Case study: a nanobody against the sorting domain of Raineya orbicola

The target was the Por secretion system C-terminal sorting domain from the bacterium Raineya orbicola; the sequence used may be one domain of the whole protein.

Target sequence: MYNPVLENWAVERVYPNPAQNKANIDLVALFDENYTIKLFNLQGIEMYEQKGSINKGFNQIEVQFGNNLPKGTYLLLLTTPSQMYQHKLIVQ

The binder was a nanobody, a single antibody domain of 116 residues, numbered here sequentially along the chain shown.

Starting binder sequence: EVQLVESGGGLVQAGGSLRLSCAASGSISRIALMGWYRQAPGKQRVVVASIEASGKTDYSNSVKGRFTISRDNAKNTVYLQMNSLKPEDTAVYYCWLITLDARAYWGQGTQVTVSS

Backbone model:
């Protein structure tokens, strides 16, 4: 599904996937914004939340969900005031 | 295939209220999150409000205290109650949803115009 609007930032990659205790999001942004990252399990329960800043230019955000997250498939959601990004993340 | 249909937009005077509705239909995987964003002419879109399957909500700072998001899980419908409307709330409002299998869907939008 395509929405041709002006975007502040774009994700280049999310890795590793599968991940063990952390994953990285590489993105490029036109302007600074604050972000929220959430992981939801298959029952729709939020299992992890992280907040931080996106800076103009290249960003590598380390999502440090740790060793206590049960193995499985998660919805990774990256949100800022301007836009959202969703990704399927496998934790093993 | 998922279709989102917004309704409830229109013209209202400043200080007034509107209630937006968005019904999702089709073969819908389990919904993780539903919400609204808006875009005014010549401006970047803004995520206005979201609601999780659990009922947890989040709002942009510009609408906190004035807007309330809610959902009816039986109807796969999300609502946005907009009170104390200001001219700066004028925009096309789009509903969206994100499923647990990481798919996103957007509606066609409904115009909200707030006159001074």
């Amino acid at each position: 599904m395509y929405n041709p609007v002006l975007e502040n930032w774009a994700v280049e990659r999310v890795y590793p996937n599968p991940a063990q205790n952390k994953a990285n999001i590489d993105l490029v942004a036109l302007f600074d914004e604050n972000y929220t990252i959430k992981l939801f399990n298959l029952q729709g329960i939020e299992m992890y939340e992280q907040k931080g800043s996106i800076n103009k230019g290249f960003n590598q955000i380390e999502v440090q969900f740790g060793n206590n997250l049960p193995k499985g498939t998660y919805l990774l959601l990256l949100t800022t005031p301007s836009q959202m990004y969703q990704h399927k993340l496998i934790v093993q | 295939e998922v279709q989102l249909v917004e309704s409830g937009g229109g013209l209202v005077q400043a200080g007034g209220s509107l209630r937006l509705s968005c019904a999702a239909s089709g073969s819908i995987s389990r919904i993780a999150l539903m919400g609204w964003y808006r875009q005014a002419p010549g401006k970047q879109r803004v995520v206005v409000a979201s609601i999780e399957a659990s009922g947890k909500t989040d709002y942009s700072n510009s609408v906190k205290g004035r807007f309330t998001i809610s959902r009816d899980n039986a109807k796969n419908t999300v609502y946005l109650q907009m009170n104390s409307l200001k001219p700066e709330d004028t925009a096309v409002y789009y509903c969206w949803l994100i499923t647990l299998d990481a798919r996103a869907y957007w509606g066609q939008g409904t115009q909200v115009t707030v006159s001074s």

The structures and the changes in binding described here were all computed by a model that judges predicted interfaces; none was measured.

In its modelled pose, the starting nanobody lay across target strands and loops with all three of its binding loops (CDR1, CDR2 and CDR3) and part of its framework. In CDR1, Arg30 hydrogen-bonded to the backbone of the target's Gln43. In CDR2, Glu52 formed a salt bridge with target Lys38, and Lys56 formed salt bridges with target Glu46 and Glu49. CDR3 supplied mostly apolar contacts: Trp96 lay on target Met84, Ile98 on Leu75 and Gln86, Leu100 on Leu42 and Gly44, and Ala102 on His87 and Lys88. From the framework, Val47 paired backbone to backbone with target Pro81.

Every mutation below is in the nanobody. Each variant was built on the template, meaning the best design up to that point, and was compared with it.

1. Relative to the template, p.Asp58Glu/p.Trp96Phe was predicted to bind far better, and it became the new template. In CDR2, Asp58 had made no lasting contact with the target, whereas Glu58 formed a salt bridge with target Lys38. In CDR3, Phe96 stayed on target Met84, as Trp96 had. The longer acidic side chain may have helped by reaching the lysine, but the two mutations were not separated.

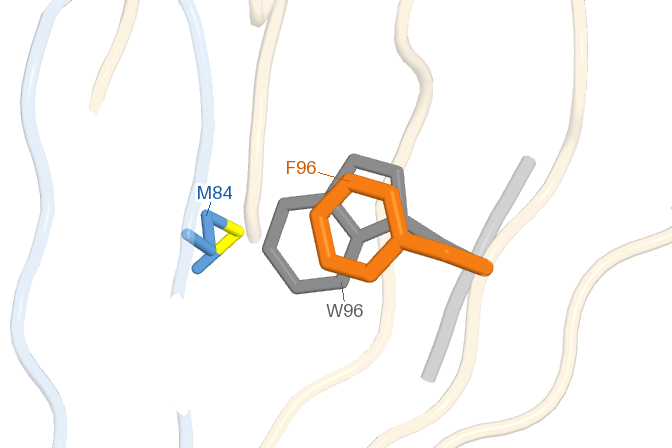
Close-up of p.Trp96Phe with target Met84; the old side chain is gray, the new one orange and the target's residues blue. Only one of the repeated predictions is pictured each time, with dashes for its possible hydrogen bonds; only those that persist from model to model count as bonds in the text.

2. What p.Ala53Tyr/p.Leu100Val did to binding, by prediction, was strengthen it, and the variant became the template. Ala53, in CDR2, had no steady partner; Tyr53 settled against target Gly44. In CDR3, residue 100 exchanged its contact with Gly44 for one with target Leu42 as leucine became the smaller valine. A plausible reason is that the tyrosine ring covered target surface that alanine was too small to reach, though the share due to each mutation is unknown.

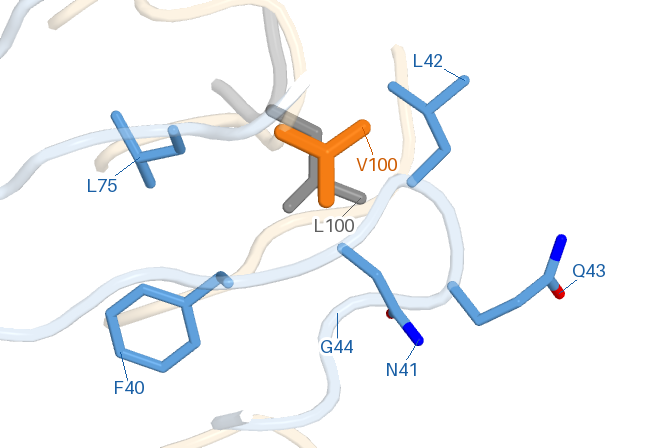
Close-up of p.Leu100Val with target residues Phe40, Asn41, Leu42, Gln43, Gly44 and Leu75.

3. Against the target, the p.Tyr53Thr/p.Ala104Gln form was predicted to perform on a par with the template, which was kept. Thr53 made only light contact with target Gln43 and Gly44, so the tyrosine's packing was largely lost. At the other mutated site, in CDR3, Gln104 gained a hydrogen bond to target Gln86 and a contact with Met84, where Ala104 had made little contact. The polar gain at 104 may have offset the loss at 53.

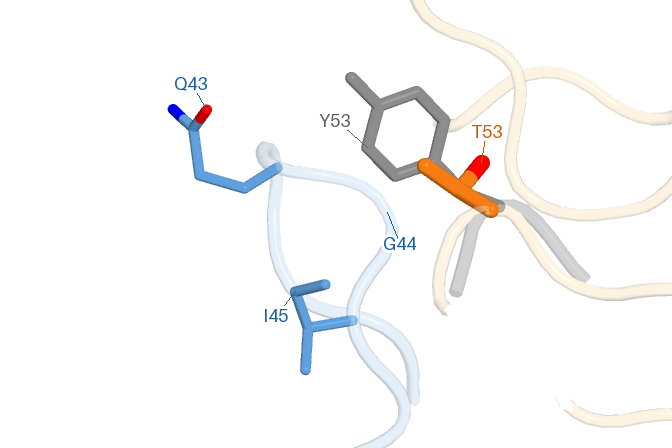
Close-up of p.Tyr53Thr with target residues Gln43, Gly44 and Ile45.

4. Relative to the template, p.Ala32His/p.Ala104Gln was predicted to bind far worse, and the template was kept. Ala32, in CDR1, had rested on target Phe40; His32 touched Phe40, Gly44 and Leu75. Gln104 again met target Gln86, while Tyr53 lost its contact with Gly44. The contact list does not account for so large a fall. Since Gln104 had been tolerated in the previous variant, suspicion rests on His32, perhaps because it put a larger, polar side chain where a small apolar one had fitted.

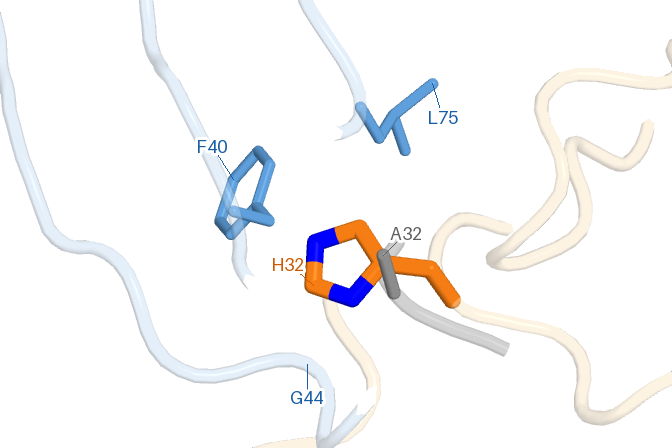
Close-up of p.Ala32His with target residues Phe40, Gly44 and Leu75.

5. What p.Lys56Tyr/p.Ala104Pro did to binding, by prediction, was weaken it, and the template stayed in place. In CDR2, Lys56 had bridged target Glu46 and Glu49 despite lying near the like-charged Lys38. Tyr56 kept only a faint contact with Lys38. In CDR3, Pro104 packed against target Gln86. The likeliest reason is that tyrosine carries no positive charge to answer the two glutamates, although proline at 104 may have contributed.

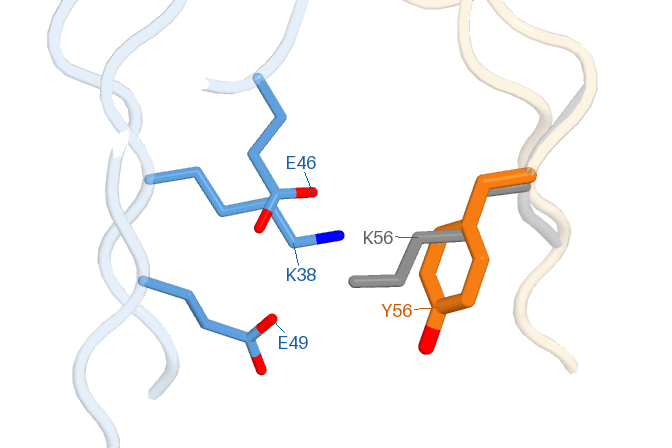
Close-up of p.Lys56Tyr with target residues Lys38, Glu46 and Glu49.

6. Against the target, the p.Lys56Trp/p.Ala102Thr form was predicted to perform far worse than the template, which was retained. Trp56 left both salt bridges, to target Glu46 and Glu49, unmade and only grazed Lys38. Thr102, in CDR3, kept the alanine's contacts with target His87 and Lys88 and added Leu75. With contacts at 102 preserved, the lost charge at 56 is the more visible fault, but the pairing does not prove it.

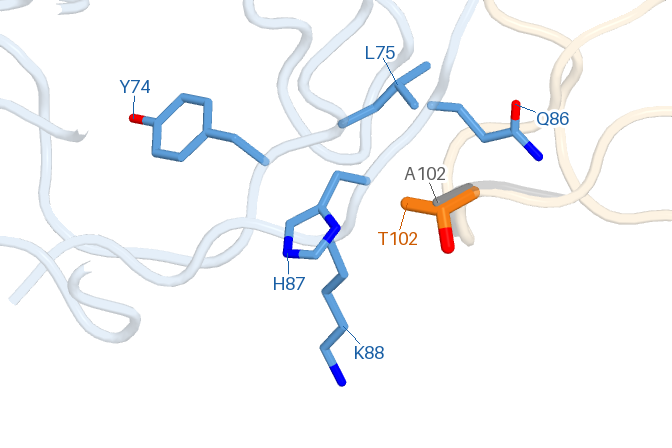
Close-up of p.Ala102Thr with target residues Tyr74, Leu75, Gln86, His87 and Lys88.

7. Relative to the template, p.Arg30Gly/p.Glu52Arg was predicted to bind far worse, so the template did not change. In the template, Arg30 hydrogen-bonded to target Gln43, and Glu52 bridged Lys38 while touching Phe40 and Glu46. The model gave no reliable placement for the variant, so its new contacts cannot be read. One likely problem is that Arg52 would set a positive charge where the template had a negative one facing target Lys38; the loss of Arg30 may have added to it.

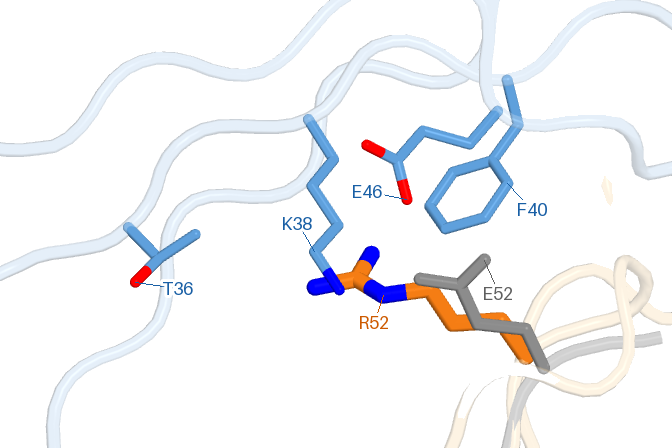
Close-up of p.Glu52Arg, laid onto the earlier design's pose, with target residues Thr36, Lys38, Phe40 and Glu46.

8. What p.Tyr53Asn/p.Thr99Arg did to binding, by prediction, was weaken it severely, and the template was kept. Tyr53 had packed on target Gly44; Asn53 made only slight contact with Gln43, Gly44 and Ile45. Arg99, in CDR3, touched target Leu75 as lightly as Thr99 had. Nearby, Arg30 lost its contacts with target Gln43. Losing the tyrosine ring is not a sufficient reason, because Thr53 had also lost it without a predicted penalty. The contacts leave the size of the drop unexplained.

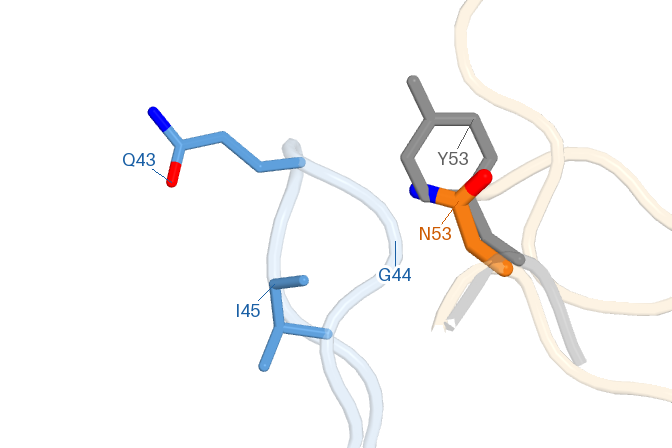
Close-up of p.Tyr53Asn with target residues Gln43, Gly44 and Ile45.

9. Against the target, the p.Arg30Gly/p.Phe96Trp form was predicted to perform worse than the template, which remained in use. Arg30 had held target Gln43 by hydrogen bonds and packing; Gly30 made no steady contact at all. In CDR3, Trp96 still lay on target Met84, as Phe96 had. Glycine has no side chain with which to replace the arginine's contacts, which probably explains part of the loss. Any cost of the larger ring at 96 cannot be excluded.

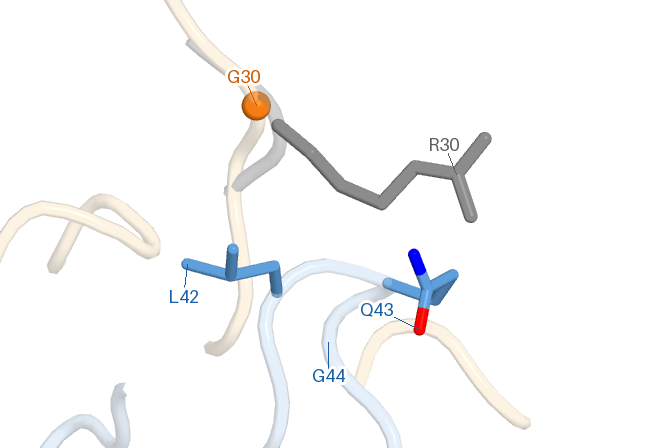
Close-up of p.Arg30Gly with target residues Leu42, Gln43 and Gly44.

10. Relative to the template, p.Tyr53Arg/p.Val100Leu was predicted to bind worse, and the template was not replaced. Arg53 gave up the tyrosine's packing on target Gly44 for a hydrogen bond to the backbone of Gln43. Leu100 moved from target Leu42 to Gly44, and Arg30 turned from the backbone of Gln43 to that of Leu42. The new hydrogen bond perhaps did not repay the lost aromatic contact, but with both positions altered this remains a guess.

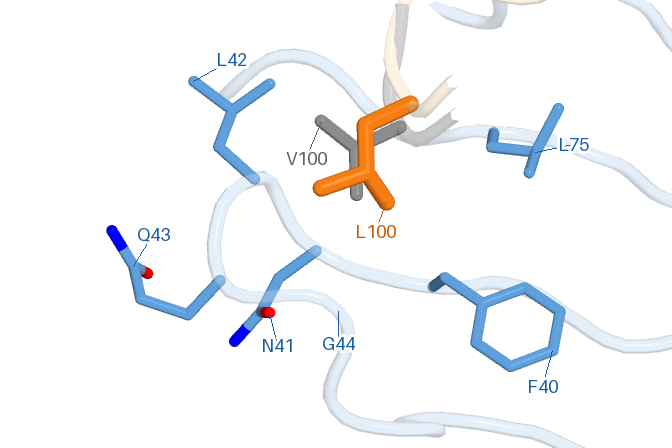
Close-up of p.Val100Leu, made alongside p.Tyr53Arg, with target residues Phe40, Asn41, Leu42, Gln43, Gly44 and Leu75.

11. What p.Glu58Thr/p.Ile98Tyr did to binding, by prediction, was leave it much as it was, and the template was kept. Thr58 lost the salt bridge with target Lys38 and barely met that residue. In CDR3, Ile98 had packed on target Leu75, Leu77 and Gln86; Tyr98 held Leu77 and Gln86 and exchanged Leu75 for Met84. The large aromatic side chain at 98 may have made up for the lost charge at 58.

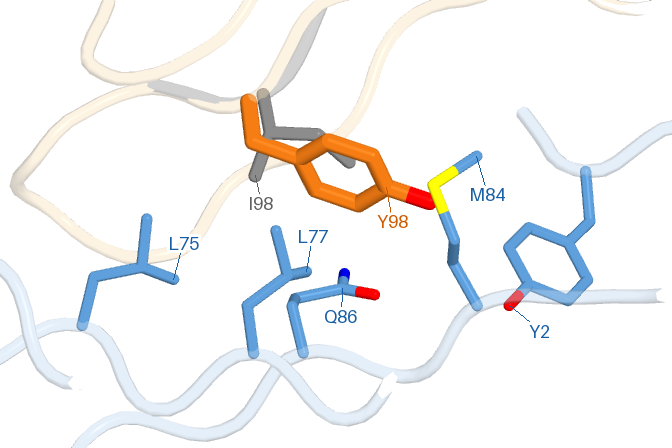
Close-up of p.Ile98Tyr with target residues Tyr2, Leu75, Leu77, Met84 and Gln86.

12. Against the target, the p.Glu52Gln/p.Val100Leu form was predicted to perform on a par with the template, which was kept. Gln52 could not form the salt bridge with target Lys38, but it stayed on Phe40 and hydrogen-bonded to Glu46. Leu100 touched target Leu42, Gly44 and Leu75, more than Val100 had. Neutral glutamine also removed the repulsion between Glu52 and target Glu46, which may have balanced the loss of the salt bridge.

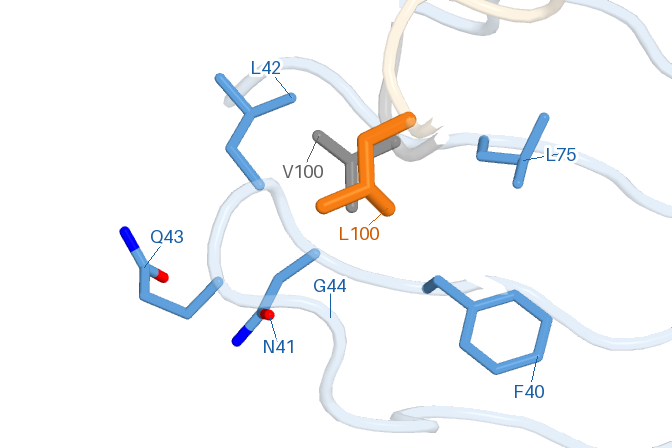
Close-up of p.Val100Leu, made alongside p.Glu52Gln, with target residues Phe40, Asn41, Leu42, Gln43, Gly44 and Leu75.

13. Relative to the template, p.Glu58Gln/p.Phe96Tyr was predicted to bind about the same, and the template was unchanged. Gln58 lost the salt bridge with target Lys38, along with the nearby like charge of target Glu49. Tyr96 remained on target Met84. Here, relief from Glu49 may have offset the lost attraction to Lys38, while an aromatic ring was conserved at 96.

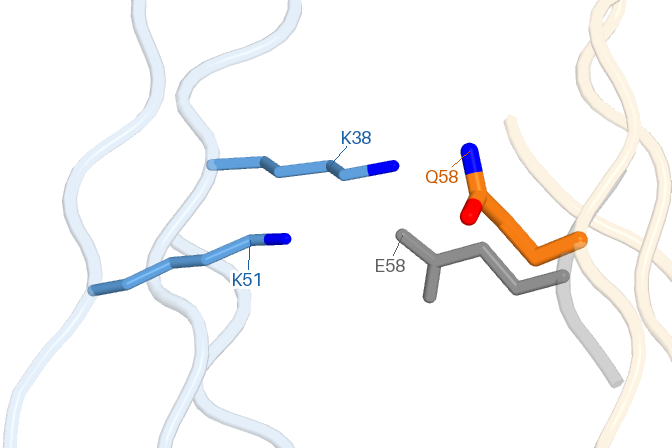
Close-up of p.Glu58Gln with target residues Lys38 and Lys51.

14. What p.Arg30His/p.Glu52Trp did to binding, by prediction, was weaken it greatly, and the template stood. The template's Arg30 contacts with target Gln43 and its Glu52 salt bridge with Lys38 were both put at risk. No trustworthy pose was obtained, so the fate of His30 and Trp52 is unknown. Tryptophan's lack of a negative charge for Lys38 may have mattered, but neutral Gln52 had been tolerated, so its bulk is an equally fair suspect.

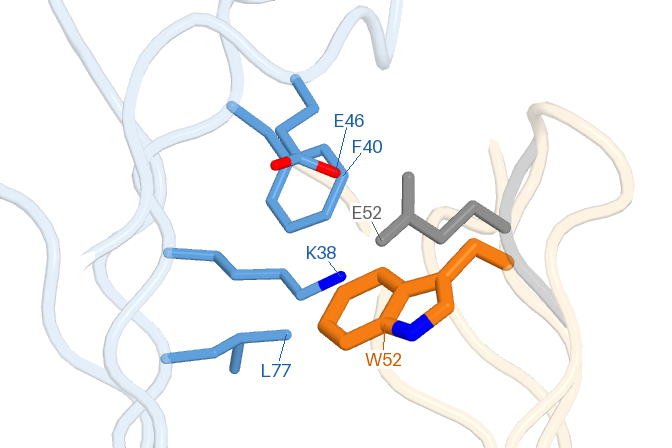
Close-up of p.Glu52Trp with target residues Lys38, Phe40, Glu46 and Leu77.

15. Against the target, the p.Ile98Val/p.Ala104Ser form was predicted to perform better than the template, and it took over that role. Val98 kept the isoleucine's contacts with target Leu75, Leu77 and Gln86 and added Met84. Ser104 formed a hydrogen bond to target Gln86, which Ala104 had scarcely met. A small polar group at 104 probably suited the polar glutamine, though the predicted gain belongs to the pair as tested.

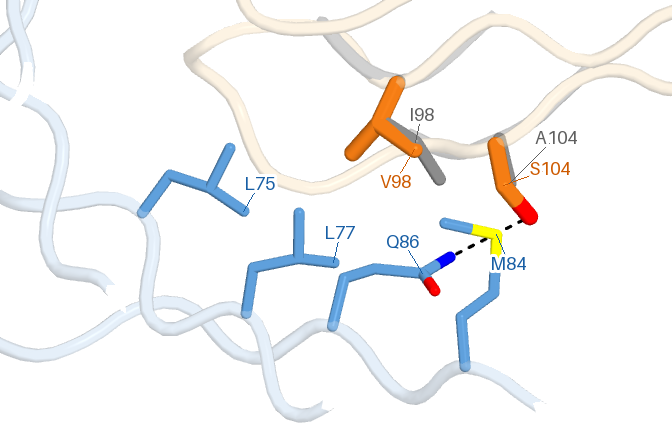
Close-up of p.Ile98Val/p.Ala104Ser with target residues Leu75, Leu77, Met84 and Gln86.

16. Relative to the template, p.Leu33Ile/p.Ala102Phe was predicted to bind about equally well, and the template was kept. Ile33, in CDR1, still packed on target Leu77 and also reached Phe40. Phe102 kept target Lys88, lost His87, and gained Thr73 and Leu75. Leucine and isoleucine are alike in size and apolar character, which would fit a small effect at 33; at 102 the contacts were exchanged rather than simply added.

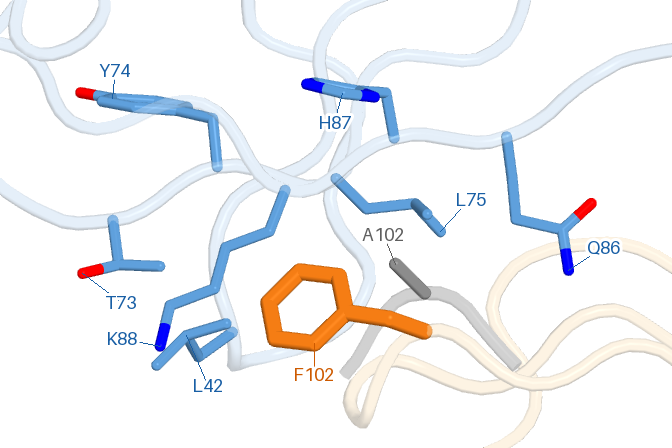
Close-up of p.Ala102Phe with target residues Leu42, Thr73, Tyr74, Leu75, Gln86, His87 and Lys88.

17. What p.Tyr53Asn/p.Ala102Asn did to binding, by prediction, was weaken it heavily, and the template was retained. The contacts at stake were those of Tyr53 with target Gly44 and of Ala102 with target His87 and Lys88. The model placed neither asparagine reliably, so the contacts cannot explain the result. Asn53 had also accompanied a large predicted loss before, with a different partner mutation, which makes it suspect without proving its role.

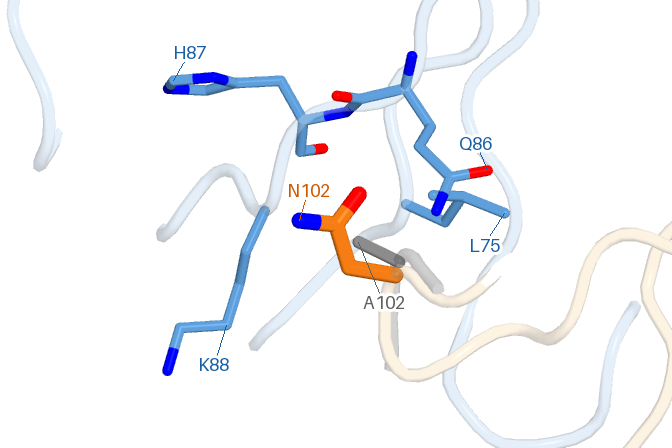
Close-up of p.Ala102Asn with target residues Leu75, Gln86, His87 and Lys88.

The best design overall was therefore the p.Ile98Val/p.Ala104Ser variant, which also carried the mutations adopted earlier: p.Asp58Glu, p.Trp96Phe, p.Ala53Tyr and p.Leu100Val. It was predicted to bind far better than the starting nanobody, and its modelled interface was a confident one.

Final binder sequence: EVQLVESGGGLVQAGGSLRLSCAASGSISRIALMGWYRQAPGKQRVVVASIEYSGKTEYSNSVKGRFTISRDNAKNTVYLQMNSLKPEDTAVYYCFLVTVDARSYWGQGTQVTVSS

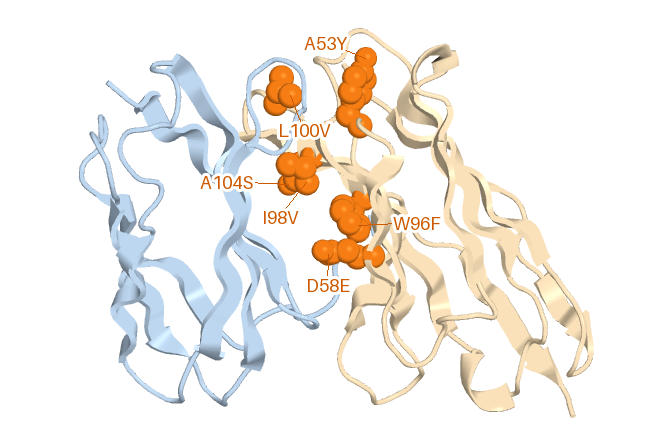
The whole final complex, with the target pale blue, the binder pale orange, and the side chains that differ from the start shown as orange spheres.

What this target wants from a binder, as far as the predictions show, is a charged and polar CDR2 beside a mainly apolar CDR3. At position 56 they favor lysine, facing target Glu46 and Glu49; both aromatic replacements came with predicted losses. At 52 they favor glutamate facing Lys38, with glutamine apparently tolerable, and they advise against arginine or tryptophan, although both were tested only alongside a change at Arg30. Arginine at 30 is itself worth keeping for target Gln43, since every variant lacking it was predicted to be weaker. Glutamate at 58 arrived with a large predicted gain, yet threonine and glutamine there, each with a second mutation, cost nothing overall in the predictions, so its salt bridge looks helpful rather than essential.

At 53, tyrosine against target Gly44 is the favored choice. Threonine was tolerated in its one pairing, while arginine and especially asparagine are better avoided. In CDR3, an aromatic residue at 96 suits target Met84, and phenylalanine is the safe choice. Position 98 wants an apolar or aromatic side chain for Leu77 and its neighbours, with valine in the best design. Valine or leucine can serve at 100, near Leu42. At 104, serine is favored for target Gln86, while proline appeared only in a variant predicted to be weaker. In CDR1, a small residue at 32 and leucine or isoleucine at 33 look suitable, and histidine at 32 is a risk. At 102, alanine is the safe choice and phenylalanine seems acceptable; threonine and asparagine appeared only in variants predicted to be much weaker, each with a suspect partner. Because the mutations were made in pairs, these preferences are best read as predictions to test one position at a time.